Design review of a minibinder against a bacterial DUF1918 domain-containing protein

Target sequence: MRVGTKVEVRSRFDGSWSGGFALESEERDEAGRIVGRRVRRLSDGMVLPAVFDVGDVRRAEDRKHTWWHGTG

Starting binder sequence: SSKATRRAVREYVRRGVLSRRFLRKVVDVLLKKAEKQDQEDAKEARRLLKRARRYLDEGKDLKRAKRLLILALSRDEAFQMVFISMMISQ

Computed backbone of the complex, before any changes:
């Protein structure tokens, strides 16, 4: 996932996913593993004041799949 | 860190696009959370939040309402976490 990718963020308090964000940075440990992510709110361009667990940030495009059935 | 998070929350409240309606909801949620606590920080947060509520209801002095909210948020990291959660969900 690259900086600038449109993402959704999960609230730990209610579990809901919200869009309107883009990836700002990834926090890494000494081994180079991603341990957290920071996101920018697109509506005002400001970085949210939290570091989110990797599993609480997902690509917004993961939700663009149509649920259309195959045509006959 | 908690100090960096507090500073970042302050800057977001000052400079972010946060509607009066959203700020009013934040104040209500924080007041409810603070009502159940007898600590001095919770009592002070309630005083600050009640004044912020008045400014928000009067439709004036948004900057002052934001300042009061920032002061209340600084009293307890749990309040900061509530604010962040509400920002995500708005």
């Amino acid at each position: 996932m690259r900086v600038g990718t449109k993402v959704e963020v999960r609230s730990r308090f209610d579990g809901s996913w919200s869009g309107g964000f883009a990836l700002e940075s990834e926090e890494r440990d000494e081994a180079g593993r991603i341990v957290g992510r920071r996101v920018r709110r697109l509506s005002d361009g400001m970085v949210l004041p939290a570091v989110f667990d990797v599993g609480d940030v997902r690509r917004a495009e993961d939700r663009k799949h149509t649920w259309w059935h195959g045509t006959g | 860190s908690s100090k960096a998070t507090r500073r970042a929350v302050r800057e977001y409240v000052r400079r972010g696009v946060l509607s009066r309606r959203f700020l009013r909801k934040v104040v209500d949620v924080l007041l409810k959370k603070a009502e159940k606590q007898d600590q001095e920080d919770a009592k002070e947060a309630r005083r600050l939040l009640k004044r912020a509520r008045r400014y928000l209801d009067e439709g004036k002095d948004l900057k002052r309402a934001k300042r009061l909210l920032i002061l209340a948020l600084s009293r307890d990291e749990a309040f900061q976490m509530v604010f962040i959660s509400m920002m995500i969900s708005q």

All structures and binding outcomes here were estimated computationally, and none has been measured.

Trial 1. S85V/I88A was predicted to destabilize the complex. In the parent, S85 on helix 5 hydrogen-bonded to target S11 and lay against F13, while I88 packed on target V9, S11 and F52. The variant could not be placed reliably. Losing either the hydroxyl or the hydrophobic bulk could have been responsible.

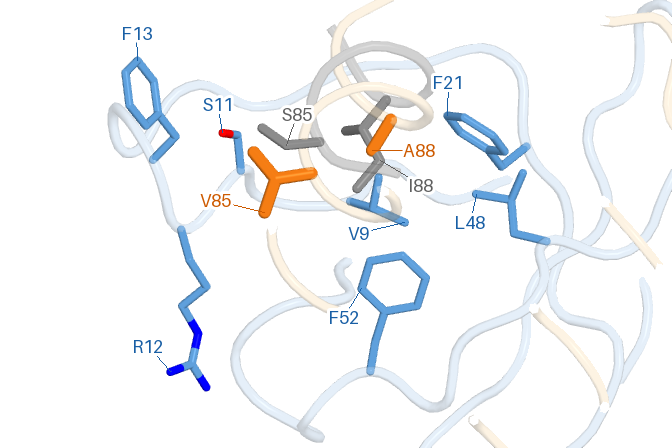
S85V/I88A near target V9, S11, F13 and F52, with old side chains in gray, new ones in orange and target residues in blue. These views use one predicted model apiece and draw its polar contacts as dashes; a bond that most other predictions lack is treated as absent in the text.

Trial 2. For this binder, S85K hindered predicted binding. It replaced the small hydrogen-bond partner of target S11 with a long, charged side chain, and the model found no dependable binding mode. The space beside target S11 and F13 probably suited serine better.

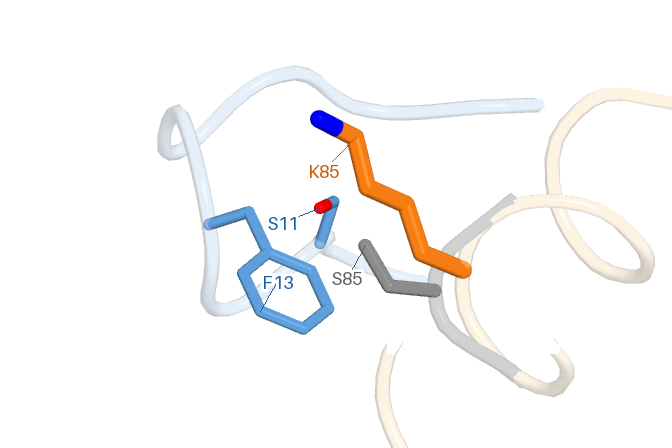
S85K beside target S11 and F13.

Trial 3. The complex bearing I84L/M87S was modelled as likely looser than the parent's. I84 had rested on target P49 and A50, whereas M87 only grazed L48 and P49. With the variant's placement uncertain, reshaping one side chain could not be separated from shrinking the other.

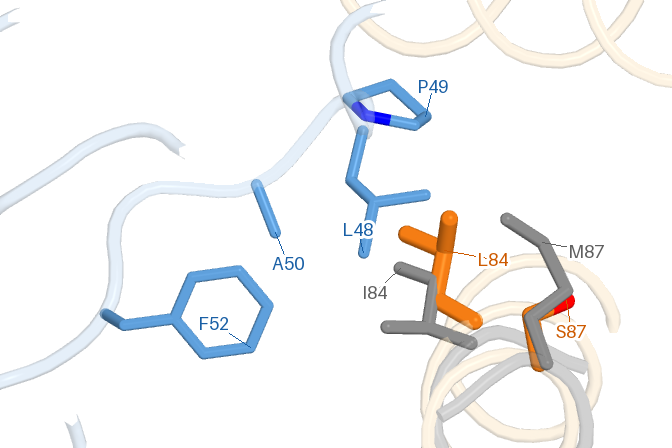
I84L/M87S near target L48, P49, A50 and F52.

Trial 4. With A8I/V17L, predicted binding worsened. A8 on helix 1 had touched target P49, and V17, in the following loop, had packed on target D44 and made backbone hydrogen bonds to R41 and D44. Both swaps added bulk, but no trustworthy pose emerged to show whether either caused crowding.

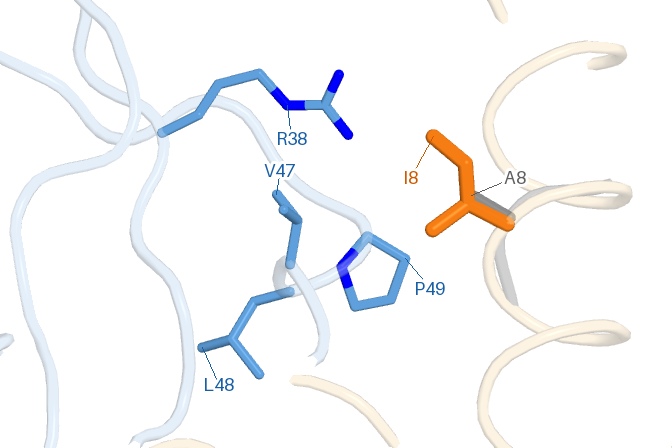
A8I near target R38, L48 and P49, with the variant laid onto the earlier design's pose.

Trial 5. Introduced into the parent, M87L/S89K produced a large predicted gain in binding. Both old residues had been marginal contacts. L87 now packed on target L48 and P49, while K89 formed a salt bridge with target D14 and a hydrogen bond to S16. Leucine plausibly fitted the nonpolar patch better, and lysine had the reach and charge to engage the aspartate, though neither swap was tested alone. This variant became the parent.

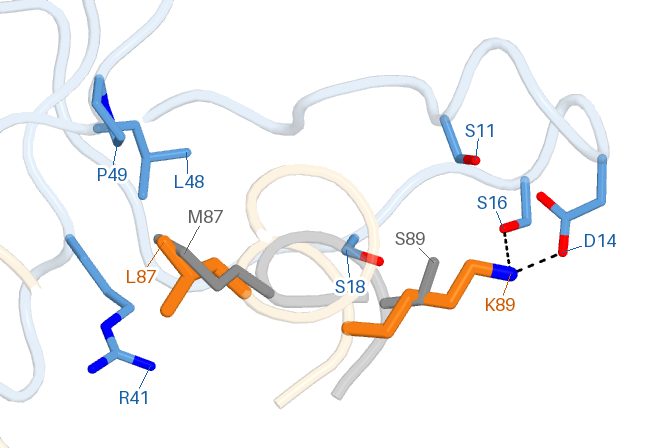
M87L/S89K with target D14, S16, L48 and P49.

Trial 6. R75K left the predicted stability of the complex about the same. This helix 4 position made no lasting target contact with either residue, and the swap preserved its charge. The parent was retained.

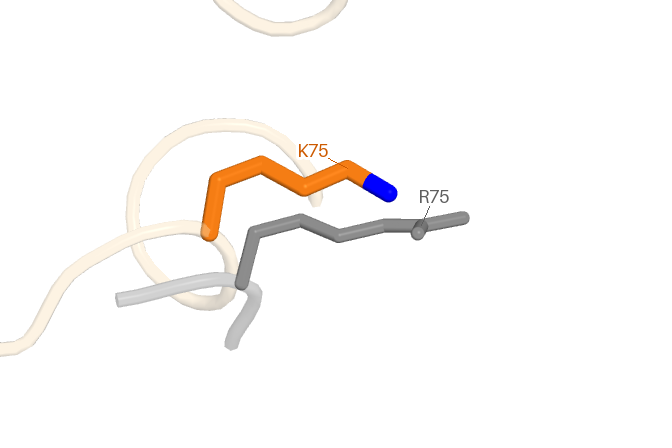
R75K, with no target residue close enough to be drawn.

Trial 7. V17F/L87F greatly hindered modelled binding. F17 lost the contacts that V17 had made with target R41 and D44. F87 kept target P49, traded L48 for M46 and gained a backbone hydrogen bond to R41. Elsewhere, binder T5 and M81 picked up contacts, while binder V9 left target P49 and Y12 left target R41. Either aromatic ring may have been too bulky for its site.

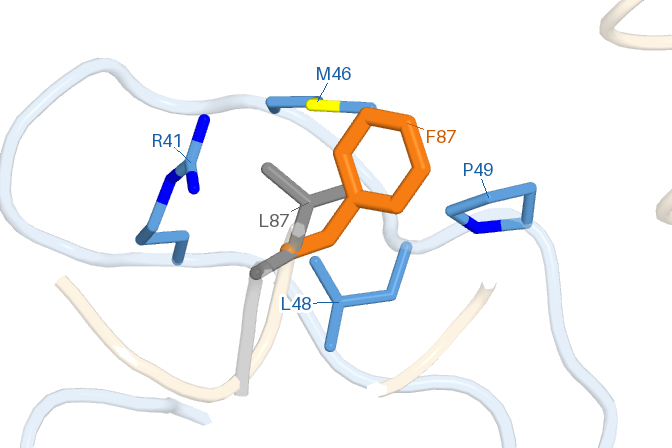
L87F near target R41, M46, L48 and P49.

Trial 8. The complex with A4R was computed to be looser than the parent's. A4 on helix 1 had made no consistent target contact, and the arginine brought a positive charge close to target R38. Repulsion was a plausible cost in this setting.

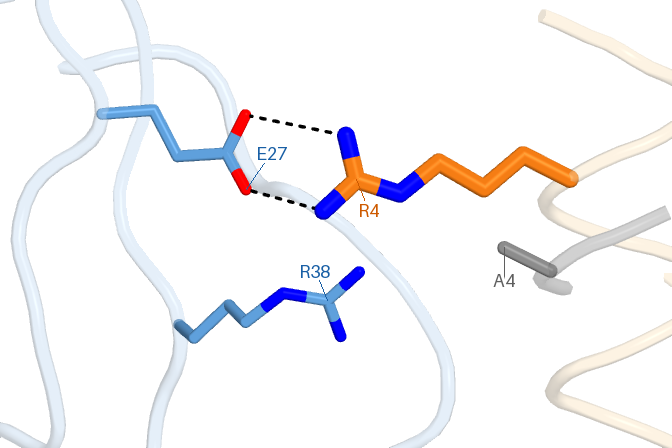
A4R near target E27 and R38.

Trial 9. With I84V/L87M, predicted binding worsened sharply. V84 kept target A50 and touched F52 but lost P49. M87, the starting residue restored, moved from target L48 toward M46, kept P49 and made a backbone hydrogen bond to R41. Binder T5 and M81 again gained contacts, and Y12 lost its hold on target R41 and D44. Poorer coverage of target L48 and P49 may have mattered, but the two swaps were confounded.

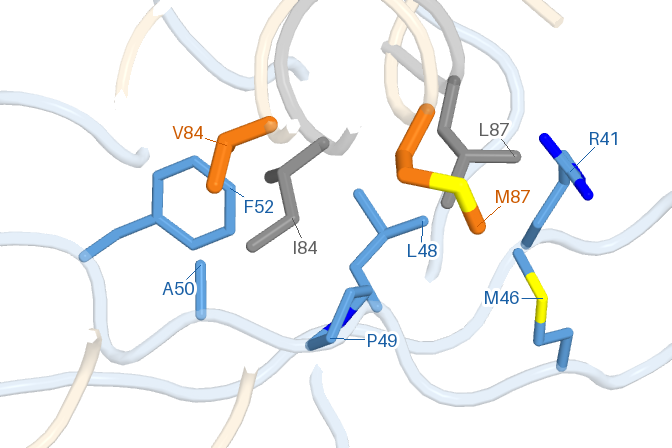
I84V/L87M among target R41, M46, L48, P49, A50 and F52.

Trial 10. A8V/I84V produced a large loss in computed binding. V8 packed on target P49, as alanine had, while V84 again exchanged P49 for F52. Binder L87 gained a backbone hydrogen bond to target R41, but Y12 lost contacts with target R41, D44 and V47. The recurrence of I84V in two large losses cast suspicion on the shorter side chain without isolating it.

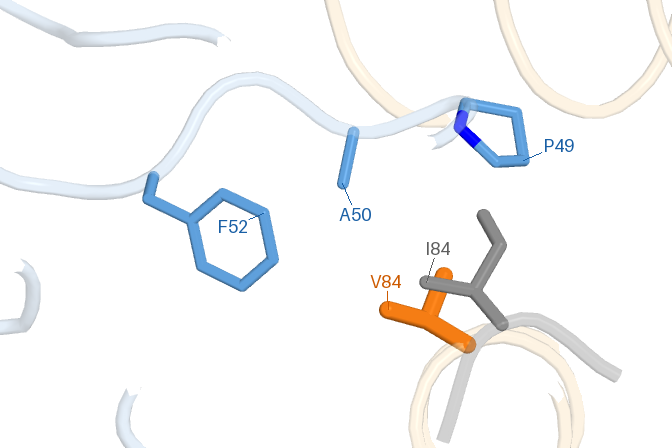
I84V beside target P49, A50 and F52.

Trial 11. A8L was predicted to stabilize the complex. Where alanine had reached only target P49, leucine packed on R38, P49 and A50. Binder T5 gained packing on target A50 and a hydrogen bond to the V51 backbone, and M81 met target R12. Binder V9 left target P49, and Y12 left target R41. Similar shifts had accompanied the losses in trials 7 and 9, so leucine's own wider contact was the likelier explanation. Isoleucine and valine, which branch closer to the backbone and suit helices less, had been tried here only alongside other swaps. A8L was carried forward into the new parent.

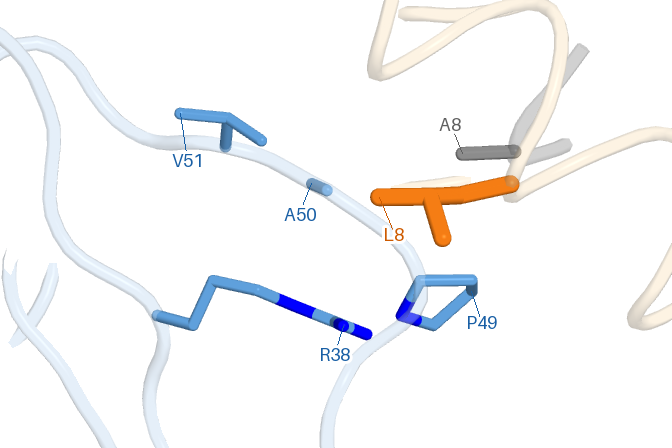
A8L near target R38, P49, A50 and V51, with the earlier binder laid onto the variant's pose.

Trial 12. For this binder, T5S/I88A strongly hindered predicted binding. S5 only skimmed the target, losing threonine's packing on A50 and its hydrogen bond to the V51 backbone. A88 made a backbone hydrogen bond to target S18 but gave up isoleucine's packing on V9, S11, F21 and F52. Vacating that largely hydrophobic patch was probably costly, in keeping with trial 1, although I88A had a companion swap both times.

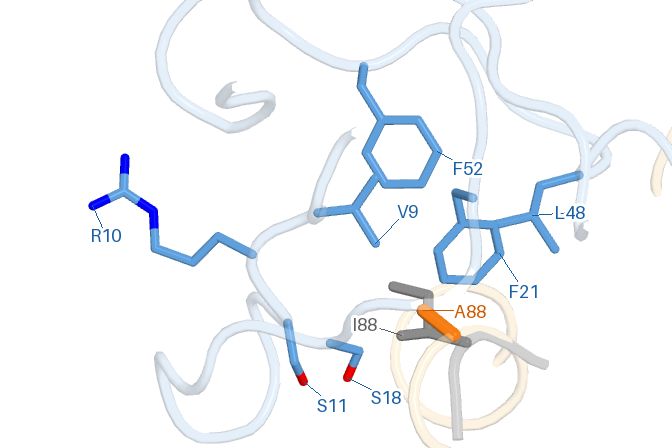
I88A with target V9, S11, S18, F21 and F52.

Trial 13. The complex bearing M81Q was modelled as likely no different in strength from the parent's. Glutamine packed on target R12 as methionine had, although binder I84 lost contact with target P49. Position 81 apparently tolerated a polar side chain of similar length. The swap was not kept.

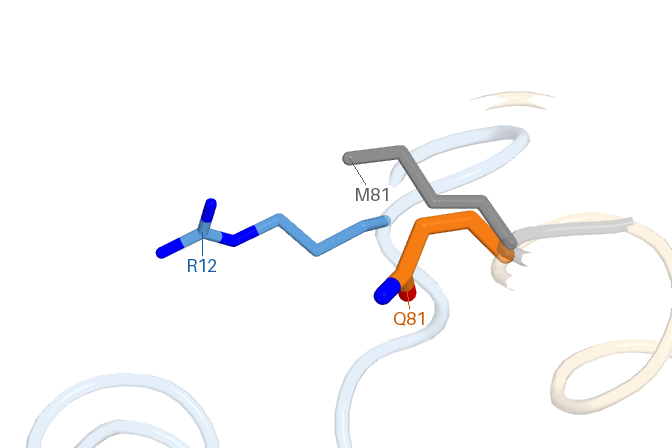
M81Q beside target R12.

Trial 14. With G16S/Q80V, predicted binding held. Neither the binder's loop position 16 nor its helix 5 position 80 engaged the target persistently, before or after, which probably explained the tolerance. The parent stayed unchanged.

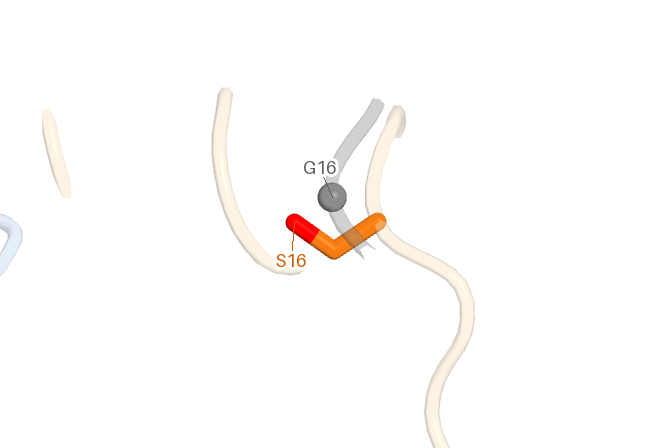
G16S, with no target residue near enough to be shown.

Trial 15. V82A produced essentially no net change in computed binding. Alanine still packed on target F13, and binder K33 also came into contact with that ring, perhaps compensating for the smaller side chain. The parent kept V82.

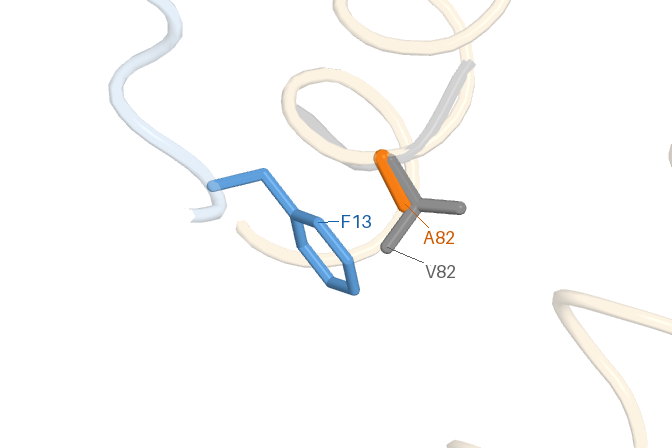
V82A beside target F13.

Trial 16. A4R/E77A left the modelled complex about as stable as the parent's. A4 had only brushed target V51. R4 again sat near target R38, but now also formed a salt bridge with E27, which may have offset the repulsion suspected in trial 8. Position 77 stayed clear of the target. Binder V9 and Y12 regained contacts with target P49 and R41, respectively, while T5 lost target A50 and V51, and L8 lost A50. Both the parent and the companion swap differed from trial 8, so the milder result had no single clear cause. Neither swap was kept.

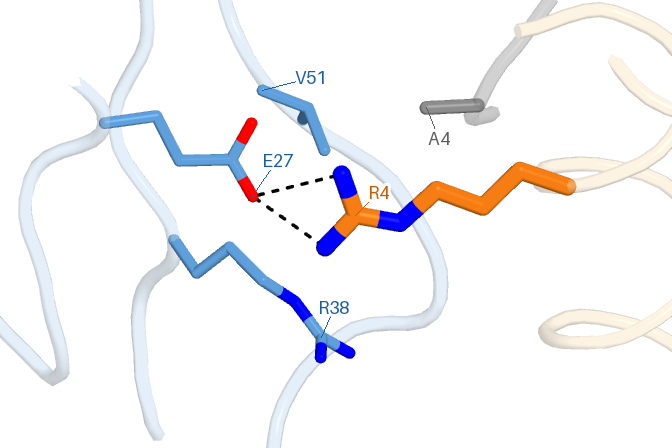
A4R with target E27, R38 and V51.

The best design overall was the trial 11 variant, carrying A8L/M87L/S89K. It was predicted to bind far better than the starting design, and its interface was modelled with confidence.

Final binder sequence: SSKATRRLVREYVRRGVLSRRFLRKVVDVLLKKAEKQDQEDAKEARRLLKRARRYLDEGKDLKRAKRLLILALSRDEAFQMVFISMLIKQ

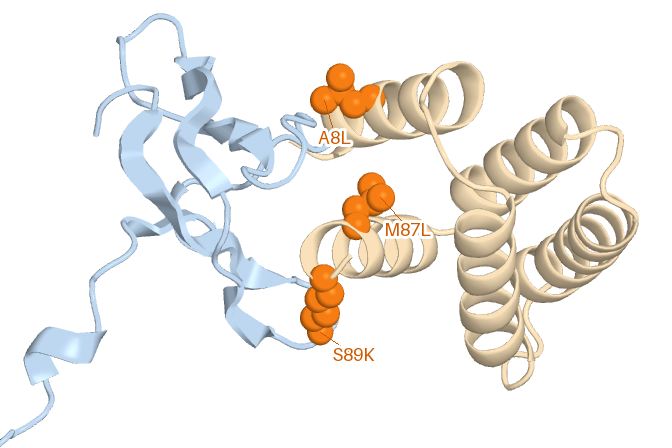
The whole final complex, with the target in pale blue, the binder in pale orange and side chains that differ from the start as orange spheres.

The predictions favored a binder whose helices 1 and 5 covered the target's M46 to F52 loop with well-fitted, mostly aliphatic side chains. Binder L8, Y12, I84 and L87 converged on target P49, and T5 held target A50 and the V51 backbone. Binder I88 supplied hydrophobic bulk against target V9, F21 and F52. Leucine at 8 had the most direct support, as the only single swap to improve predicted binding.

For polar contacts, the models favored a small hydroxyl at binder position 85 for target S11 and a long, positive side chain at 89 for target D14 and S16, the latter introduced together with L87. Binder Q90 and the L87 backbone hydrogen-bonded to target R41. Positions 81 and 82 accepted glutamine and alanine, respectively, and the swaps tried at 16, 75, 77 and 80, away from the target, brought no evident benefit.

The predictions argued against lysine at binder position 85 and against an uncompensated positive charge near target R38. On the weaker evidence of paired swaps, they also disfavored shrinking T5, I84 or I88, placing isoleucine or valine at 8, enlarging V17, and replacing L87 with phenylalanine or methionine.